# Shaping a minibinder against a histidine phosphatase family protein

The starting design is an 89-residue minibinder with one strand and three helices, and its target is a histidine phosphatase family protein from Bacillaceae.

Target sequence: MCRRVSEEFPPEFIWSSTLLRASETAETLSNTIQCPVTFLDDLREMQDMESEFNFRLRAQNVLSYIRENSANYKRIAIISHGGMITKIIESFLQLPPEINDVWFNSNNTGIHLLEYTDHPYKLIRFLNSTTHLN

Starting binder: HRLEIRLIPADLFGSPPSPEEEERILRRYAEAVVDPGASFEEKYEAQGALQQALLRAQGALPEDEFDEYVRRIRRRVRELKAAARAALQ

Structure prediction before any mutation:
Amino acid sequence: MCRRVSEEFPPEFIWSSTLLRASETAETLSNTIQCPVTFLDDLREMQDMESEFNFRLRAQNVLSYIRENSANYKRIAIISHGGMITKIIESFLQLPPEINDVWFNSNNTGIHLLEYTDHPYKLIRFLNSTTHLN
Amino acid sequence: HRLEIRLIPADLFGSPPSPEEEERILRRYAEAVVDPGASFEEKYEAQGALQQALLRAQGALPEDEFDEYVRRIRRRVRELKAAARAALQ
Repeated sequence: MCRRVSEEFPPEFIWSSTLLRASETAETLSNTIQCPVTFLDDLREMQDMESEFNFRLRAQNVLSYIRENSANYKRIAIISHGGMITKIIESFLQLPPEINDVWFNSNNTGIHLLEYTDHPYKLIRFLNSTTHLN
Repeated sequence: HRLEIRLIPADLFGSPPSPEEEERILRRYAEAVVDPGASFEEKYEAQGALQQALLRAQGALPEDEFDEYVRRIRRRVRELKAAARAALQ
């Protein structure tokens, strides 16, 4: 039924956007669970002069960077913003850019849980969850 | 290598687009996506601008007001697409 939903372990490392709301959240979480945090400008929301293609590329690059620099961890947190989180999920799923009317993505109250595995497939364990404690 | 990633949103407080900004975004989107002469890049950028406007509204509005905002936007986009298609004939 939902045994995987009942398993929660704290992140071992935090990657956070440098924007104030994100840095406050990251420092609070870091202090609560006692894990290190690194701040990345590339986790910021879409910038005013940034094209959609450049924003997509930035998300791909920052996810790749985080993955490469998280080799020693089993669990990490990424603290970012609605647009960037959407693009990170698209990058994780390897979705091509598409023109469609699907414009309801994650909101800023939900937590998403993604997993890279040793197999050729990837897991989405939760999308937009507001409940993650027993 | 196995890696679990927890994506945690941090709200950016802002405001929805002004009515004038909103109308420009919706027209750009509707006109680009119905026009066979528009490039993929033009359509993708127009779609992205609409998505960003929705994210701003989502961050600014209570959930029930955001739901009504989305319904209004969908209705206006439908109207603008119909007008844009007619203008291409």

The binder's strand slots between two target strands, hydrogen-bonding to both backbones. Its second helix lies against the target's E52, F53 and the loop around I99, while its third reaches the target's W103 and F104.

Every structure and every effect on binding here comes from computer prediction, not experiment. Each variant is built on and compared with the working design, the best so far, which changes only when a variant improves on it. Residues belong to the binder unless marked as the target's.

## The helices and the inserted strand

In what direction, if any, would E45V with R74Q move predicted binding? Downward. E45 hydrogen-bonds to the target backbone at E52 and F53, which valine's side chain cannot do, and R74 rests against target F104. Neither new residue keeps a steady contact, and the pose shifts.

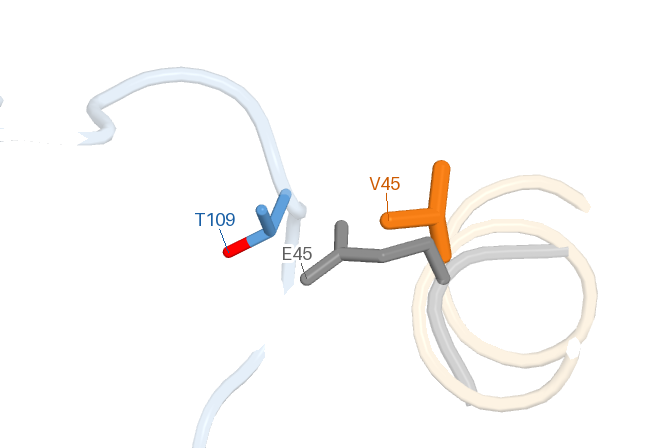
E45V near target T109, with the old binder overlaid on the new pose, the old side chain gray, the new one orange and the target blue. The close-ups each come from a single predicted structure, whose polar contacts are dashed; some don't hold up in repeat predictions, and the text doesn't count them.

Consider L3F, L7A and Q51E together. Do they raise, lower or preserve predicted binding? They lower it sharply. Alanine is too small to fill L7's greasy pocket among target I78, I85, I88 and I89, and Q51E adds charge near target K87 and W103. With no reliable pose, though, the cause remains open.

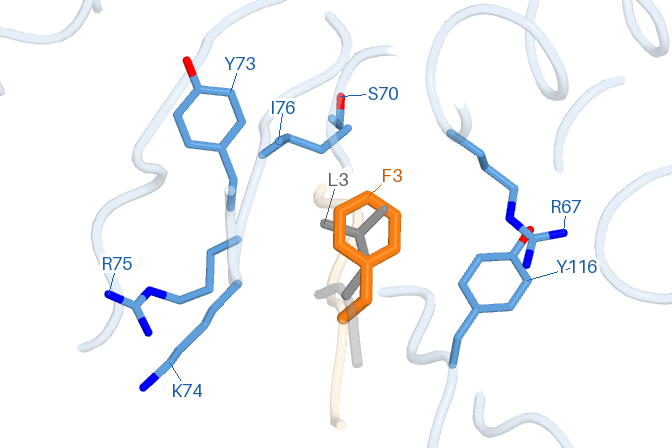
L3F beside target R67, S70, I76 and Y116.

Is predicted binding lost with D11S and R74F? No, it is preserved. Position 11 only grazes the target either way. F74 trades target F104 for D101 and W103, so arginine seems dispensable there.

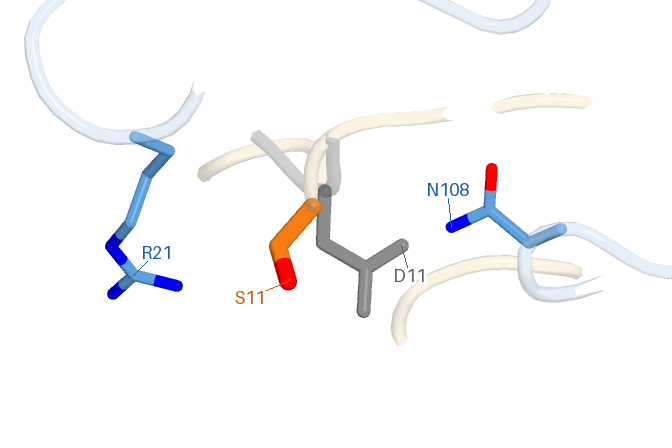
D11S beside target R21 and N108.

Is the I8F, Y44K, L50W variant expected to bind more strongly than the working design, or more weakly? Far more weakly. Y44 nestles among target E52, F53, P97 and I99 and hydrogen-bonds to target K87. Lysine gives these up for target W103 and a salt bridge to target E90. F8 reaches more neighbours, but W50 loses its contact and the pose shifts. Losing the aromatic anchor is one plausible cause.

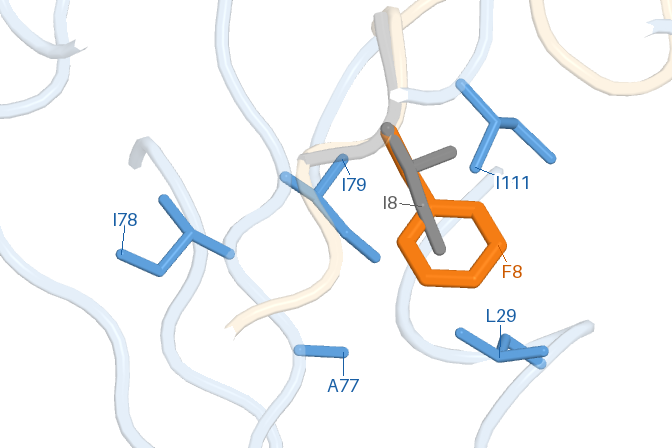
I8F among target L29, A77, I79 and I111.

Suppose you might order the L3W, R6V, L7T variant. Is it predicted to bind better or worse? About the same. V6 and T7 give up several side-chain contacts but keep the backbone pairing, while W3 and T7 each add a hydrogen bond to the target backbone. These gains may offset the emptier pocket at position 7.

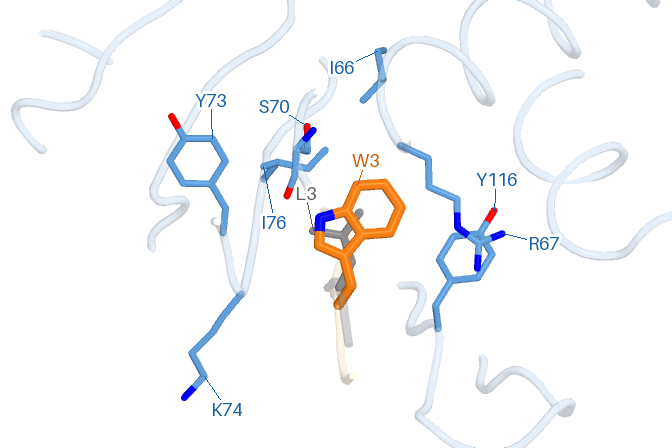
L3W beside target R67, S70, I76 and Y116.

## Along the strand and its neighbouring contacts

Which way, if at all, would A10I with F66Y move predicted binding? Upward, and this becomes the working design. Isoleucine keeps alanine's contacts and extends to target T25 and I79, while Y66 just brushes target N105. Better filling at position 10 is a likely reason, though neither replacement is tested alone.

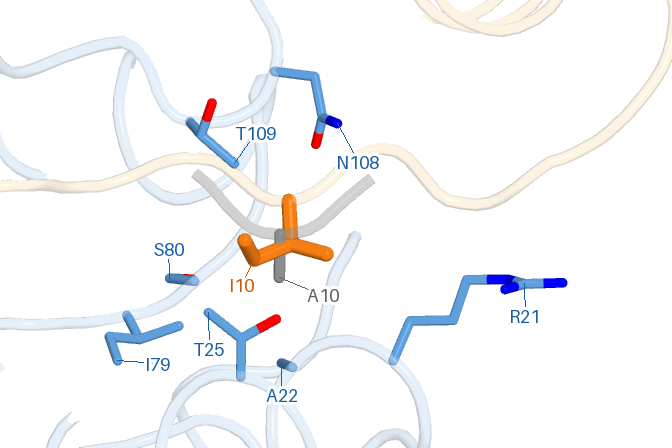
A10I among target R21, A22, T25 and I79.

Consider L3F with I5M. Does the pair raise, lower or preserve modelled binding? It preserves it. Both keep their backbone bonds and stay hydrophobic, with M5 leaving target I78 and reaching L63 and F92. L3F is tolerated here, so it is an unlikely sole cause of the earlier sharp drop.

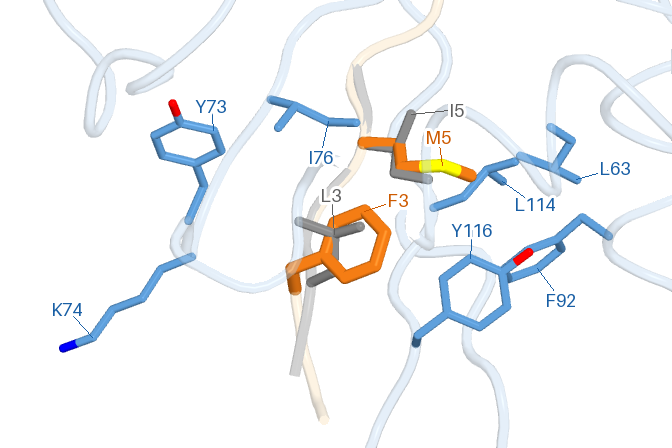
L3F and I5M near target L63, I76, F92 and Y116.

Is predicted binding lost with E4M and K43H? Yes, it declines steeply. M4 removes a negative charge beside target E115 and keeps the strand pairing, which looks harmless. H43 loses lysine's contact with target I99, making it a suspect, but the contacts hardly explain so large a fall.

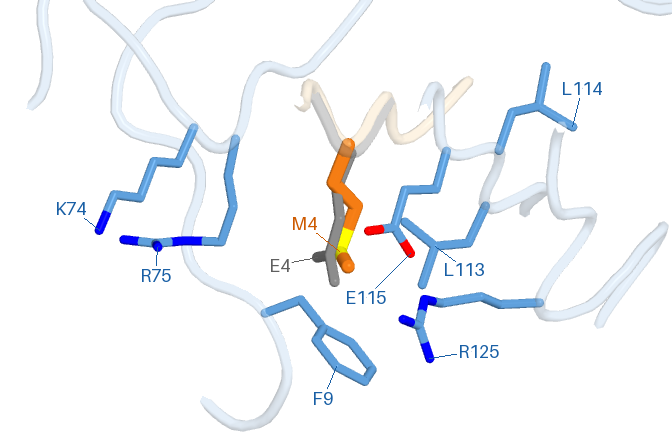
E4M beside target F9, R75, L113 and E115.

Which better describes the P9N, D11S variant in the prediction, a stronger binder or a weaker one? A stronger one, and both replacements are carried forward. Asparagine's amide hydrogen-bonds to the target backbone at G82, S106 and N107, and residue 9, which as proline has no backbone NH, now also pairs with target G110. S11 touches target N108 just as aspartate does, so N9 is the likelier contributor.

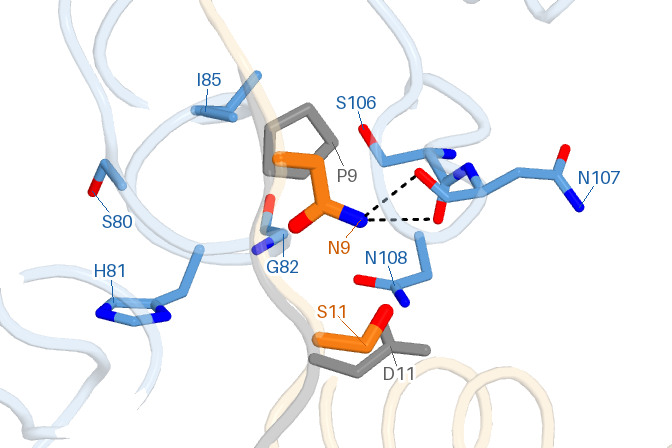
P9N and D11S near target G82, S106, N107 and N108.

Before ordering the E45S, G48K variant, would you expect better or worse binding? Much worse, by the prediction. Serine loses E45's hold on target S51 and E52, K48 finds no steady partner, and F40 loses much of its contact too. Serine may be too short, or lysine too bulky for a spot where glycine sits near the target.

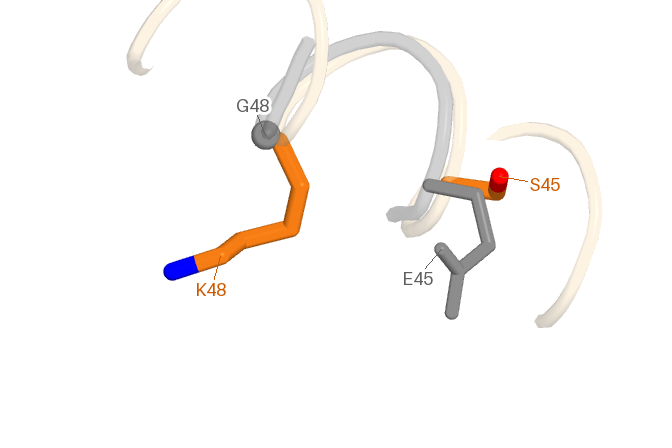
E45S and G48K with the old binder overlaid on the new pose and no target residue close enough to draw.

In what direction, if any, would R6E with L7P move computed binding? Steeply downward. E6 loses arginine's hydrogen bond to the backbone of target F9 and its contacts with target I111 and L113. P7 no longer reaches target I78, I88 or I89. Since valine and threonine are tolerated at these positions, proline's rigid backbone and missing NH, or the new negative charge, may matter more than size.

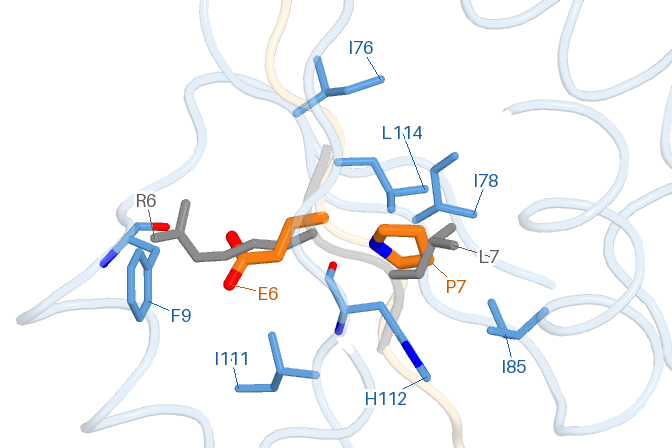
R6E and L7P among target F9, I78, I85, I111 and H112.

Consider E4Y with F13N. Is predicted binding raised, lowered or preserved? Preserved. Y4 hydrogen-bonds to target E115 and N13 to target R21, while R2 and L3 lose some contacts. New hydrogen bonds do not guarantee a net gain.

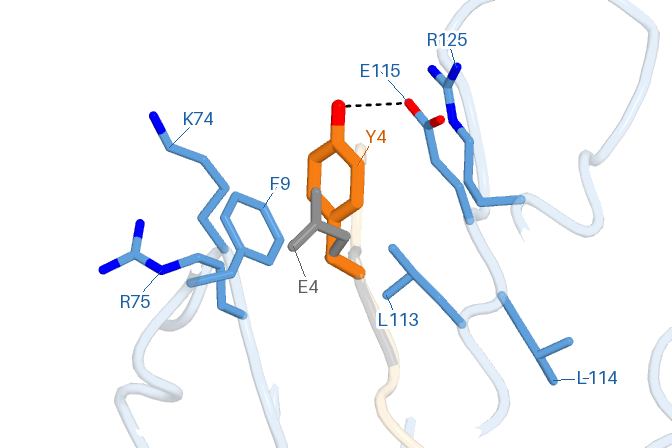
E4Y beside target F9, R75, L113 and E115.

Is modelled binding lost with E4I and Y44I? Yes, it declines. I4 keeps glutamate's contacts, but I44 loses the hydrogen bond to target K87 and the contacts with target E52, P97 and I99. Neighbouring F40 and E41 also leave target F53, suggesting that tyrosine helps seat this helix.

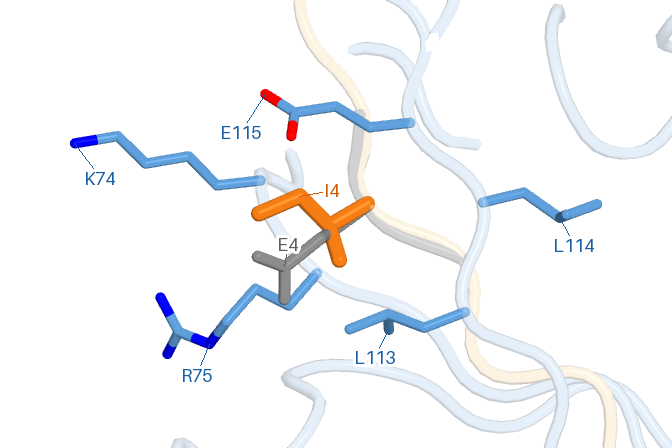
E4I beside target R75, L113 and E115.

Is the R6F, I10V, F13Y variant predicted to be a stronger binder or a weaker one? Neither; it is about equivalent. F6 trades a hydrogen bond for contact with target F9 and R75. V10 still reaches target T25, and Y13 still lies against target R21.

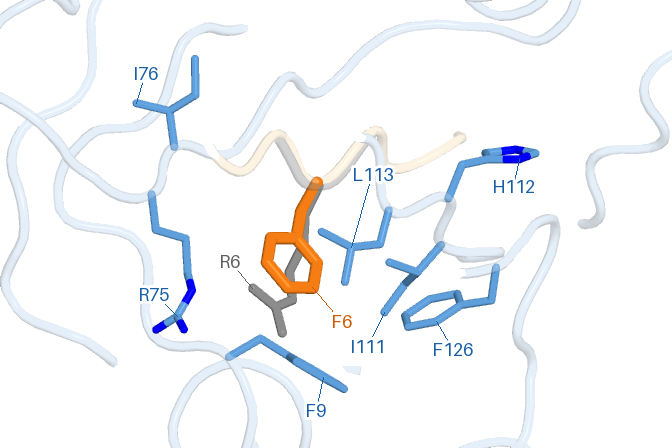
R6F among target F9, R75, I111 and L113.

## The second helix and the strand's partners

You are weighing an order for F40Y with Q52E. Does the prediction have it binding better or worse? Far worse. Of F40's partners, target F53, P97, E98 and I99, tyrosine keeps only P97. The new glutamate also sits near the target's own E52. A poorly accommodated hydroxyl, charge repulsion or both could be responsible.

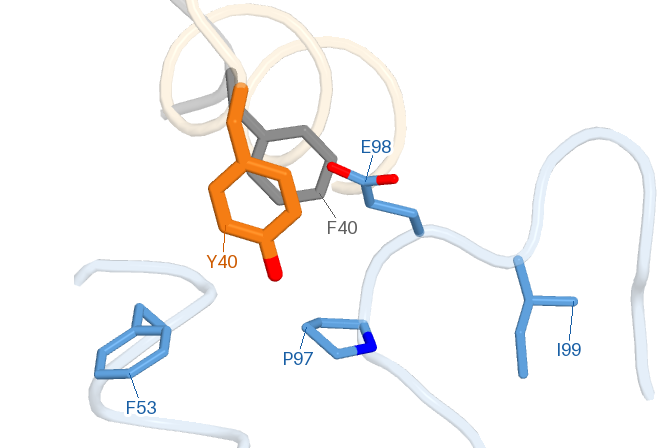
F40Y with target F53, P97, E98 and I99.

Which way, if at all, would E4R, R6Y and Q58N move predicted binding? Upward, and all three join the working design. R4 turns a like-charge encounter with target E115 into a salt bridge, although it lies near target R125. Y6 rests among target F9, R75, I111 and L113. N58 swaps a hydrogen bond to target N105 for bonds to target N107 and the S106 backbone. Any of these could contribute.

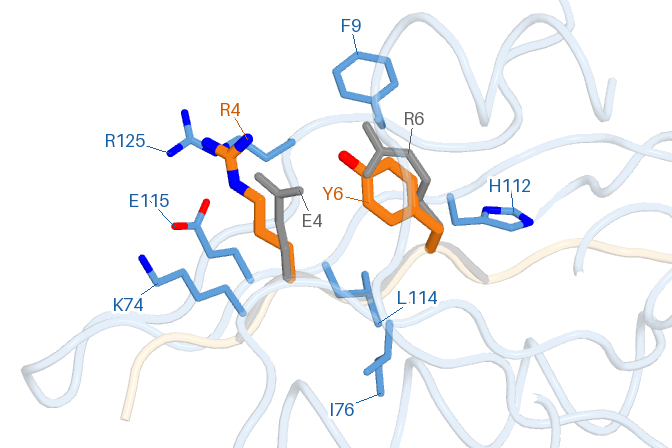
R6Y and E4R near target F9, E115 and R125.

Consider I8L with N58T. Does this raise, lower or preserve computed binding? It lowers it greatly. Threonine still touches target N107 but loses both of asparagine's hydrogen bonds. L8 keeps isoleucine's contacts, though leucine generally favors strands less. The lost bonds are the more visible explanation, but either replacement may be involved.

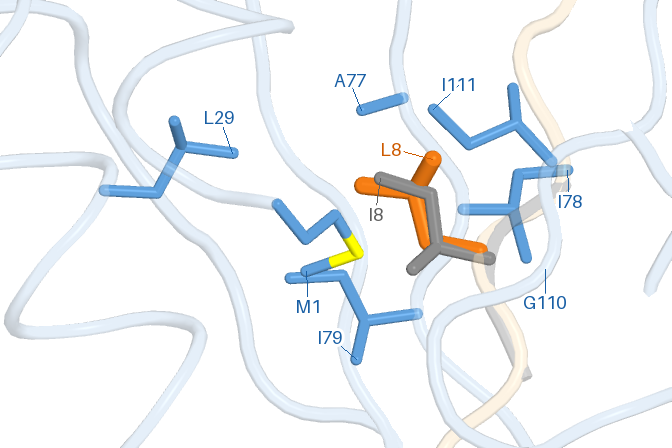
I8L among target M1, I79 and I111.

Is predicted binding lost with R4E and N9P? Yes, it declines. Both restore starting residues. E4 forms a salt bridge with target R75 but again faces target E115, and P9 gives up asparagine's side-chain hydrogen bonds and the pairing with target G110. This supports the R4 and N9 pair without separating their effects.

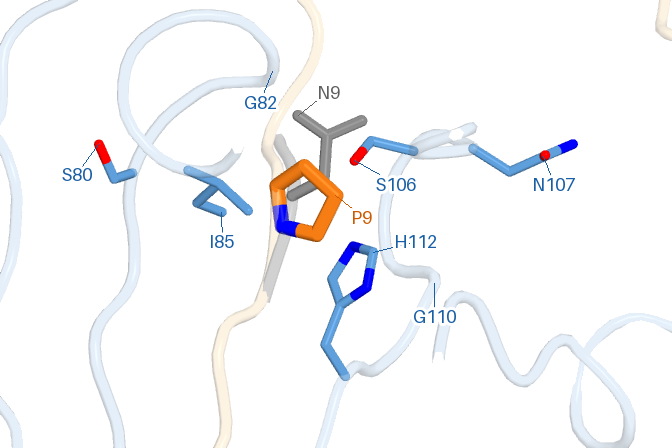
N9P near target G82, S106, N107 and G110.

## What the target wants from a binder

The best design carries E4R, R6Y, P9N, A10I, D11S, Q58N and F66Y. It is predicted to bind far better than the start, with a confidently modelled interface.

Final binder: HRLRIYLINISLFGSPPSPEEEERILRRYAEAVVDPGASFEEKYEAQGALQQALLRANGALPEDEYDEYVRRIRRRVRELKAAARAALQ

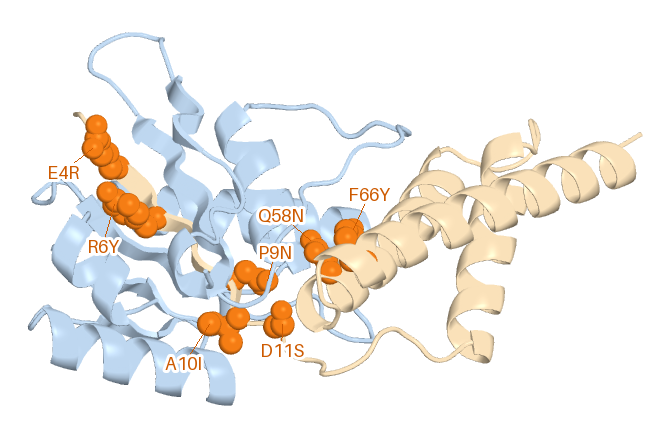
The final complex, with the target pale blue, the binder pale orange and the side chains that differ from the start as orange spheres.

The predictions favor a strand paired along both edges from positions 3 to 10. They favor hydrophobic side chains at 3, 5, 7 and 8, though threonine can serve at 7, and isoleucine or valine at 10. Asparagines at 9 and 58 suit the polar groups around target S106 and N107. Arginine at 4 complements target E115 and tyrosine fits at 6, but both positions accept other residues, as do 11 and 13.

On the second helix, the predictions favor keeping F40, K43, Y44 and E45 against the target's E52, F53 and P97 to I99 patch, since every variant that alters one of them fares worse. They also disfavor variants with proline at 7 or 9, alanine at 7, lysine at 48, glutamate at 52, threonine at 58, or leucine or phenylalanine at 8. Because replacements always come in groups, these preferences are inferences about individual positions.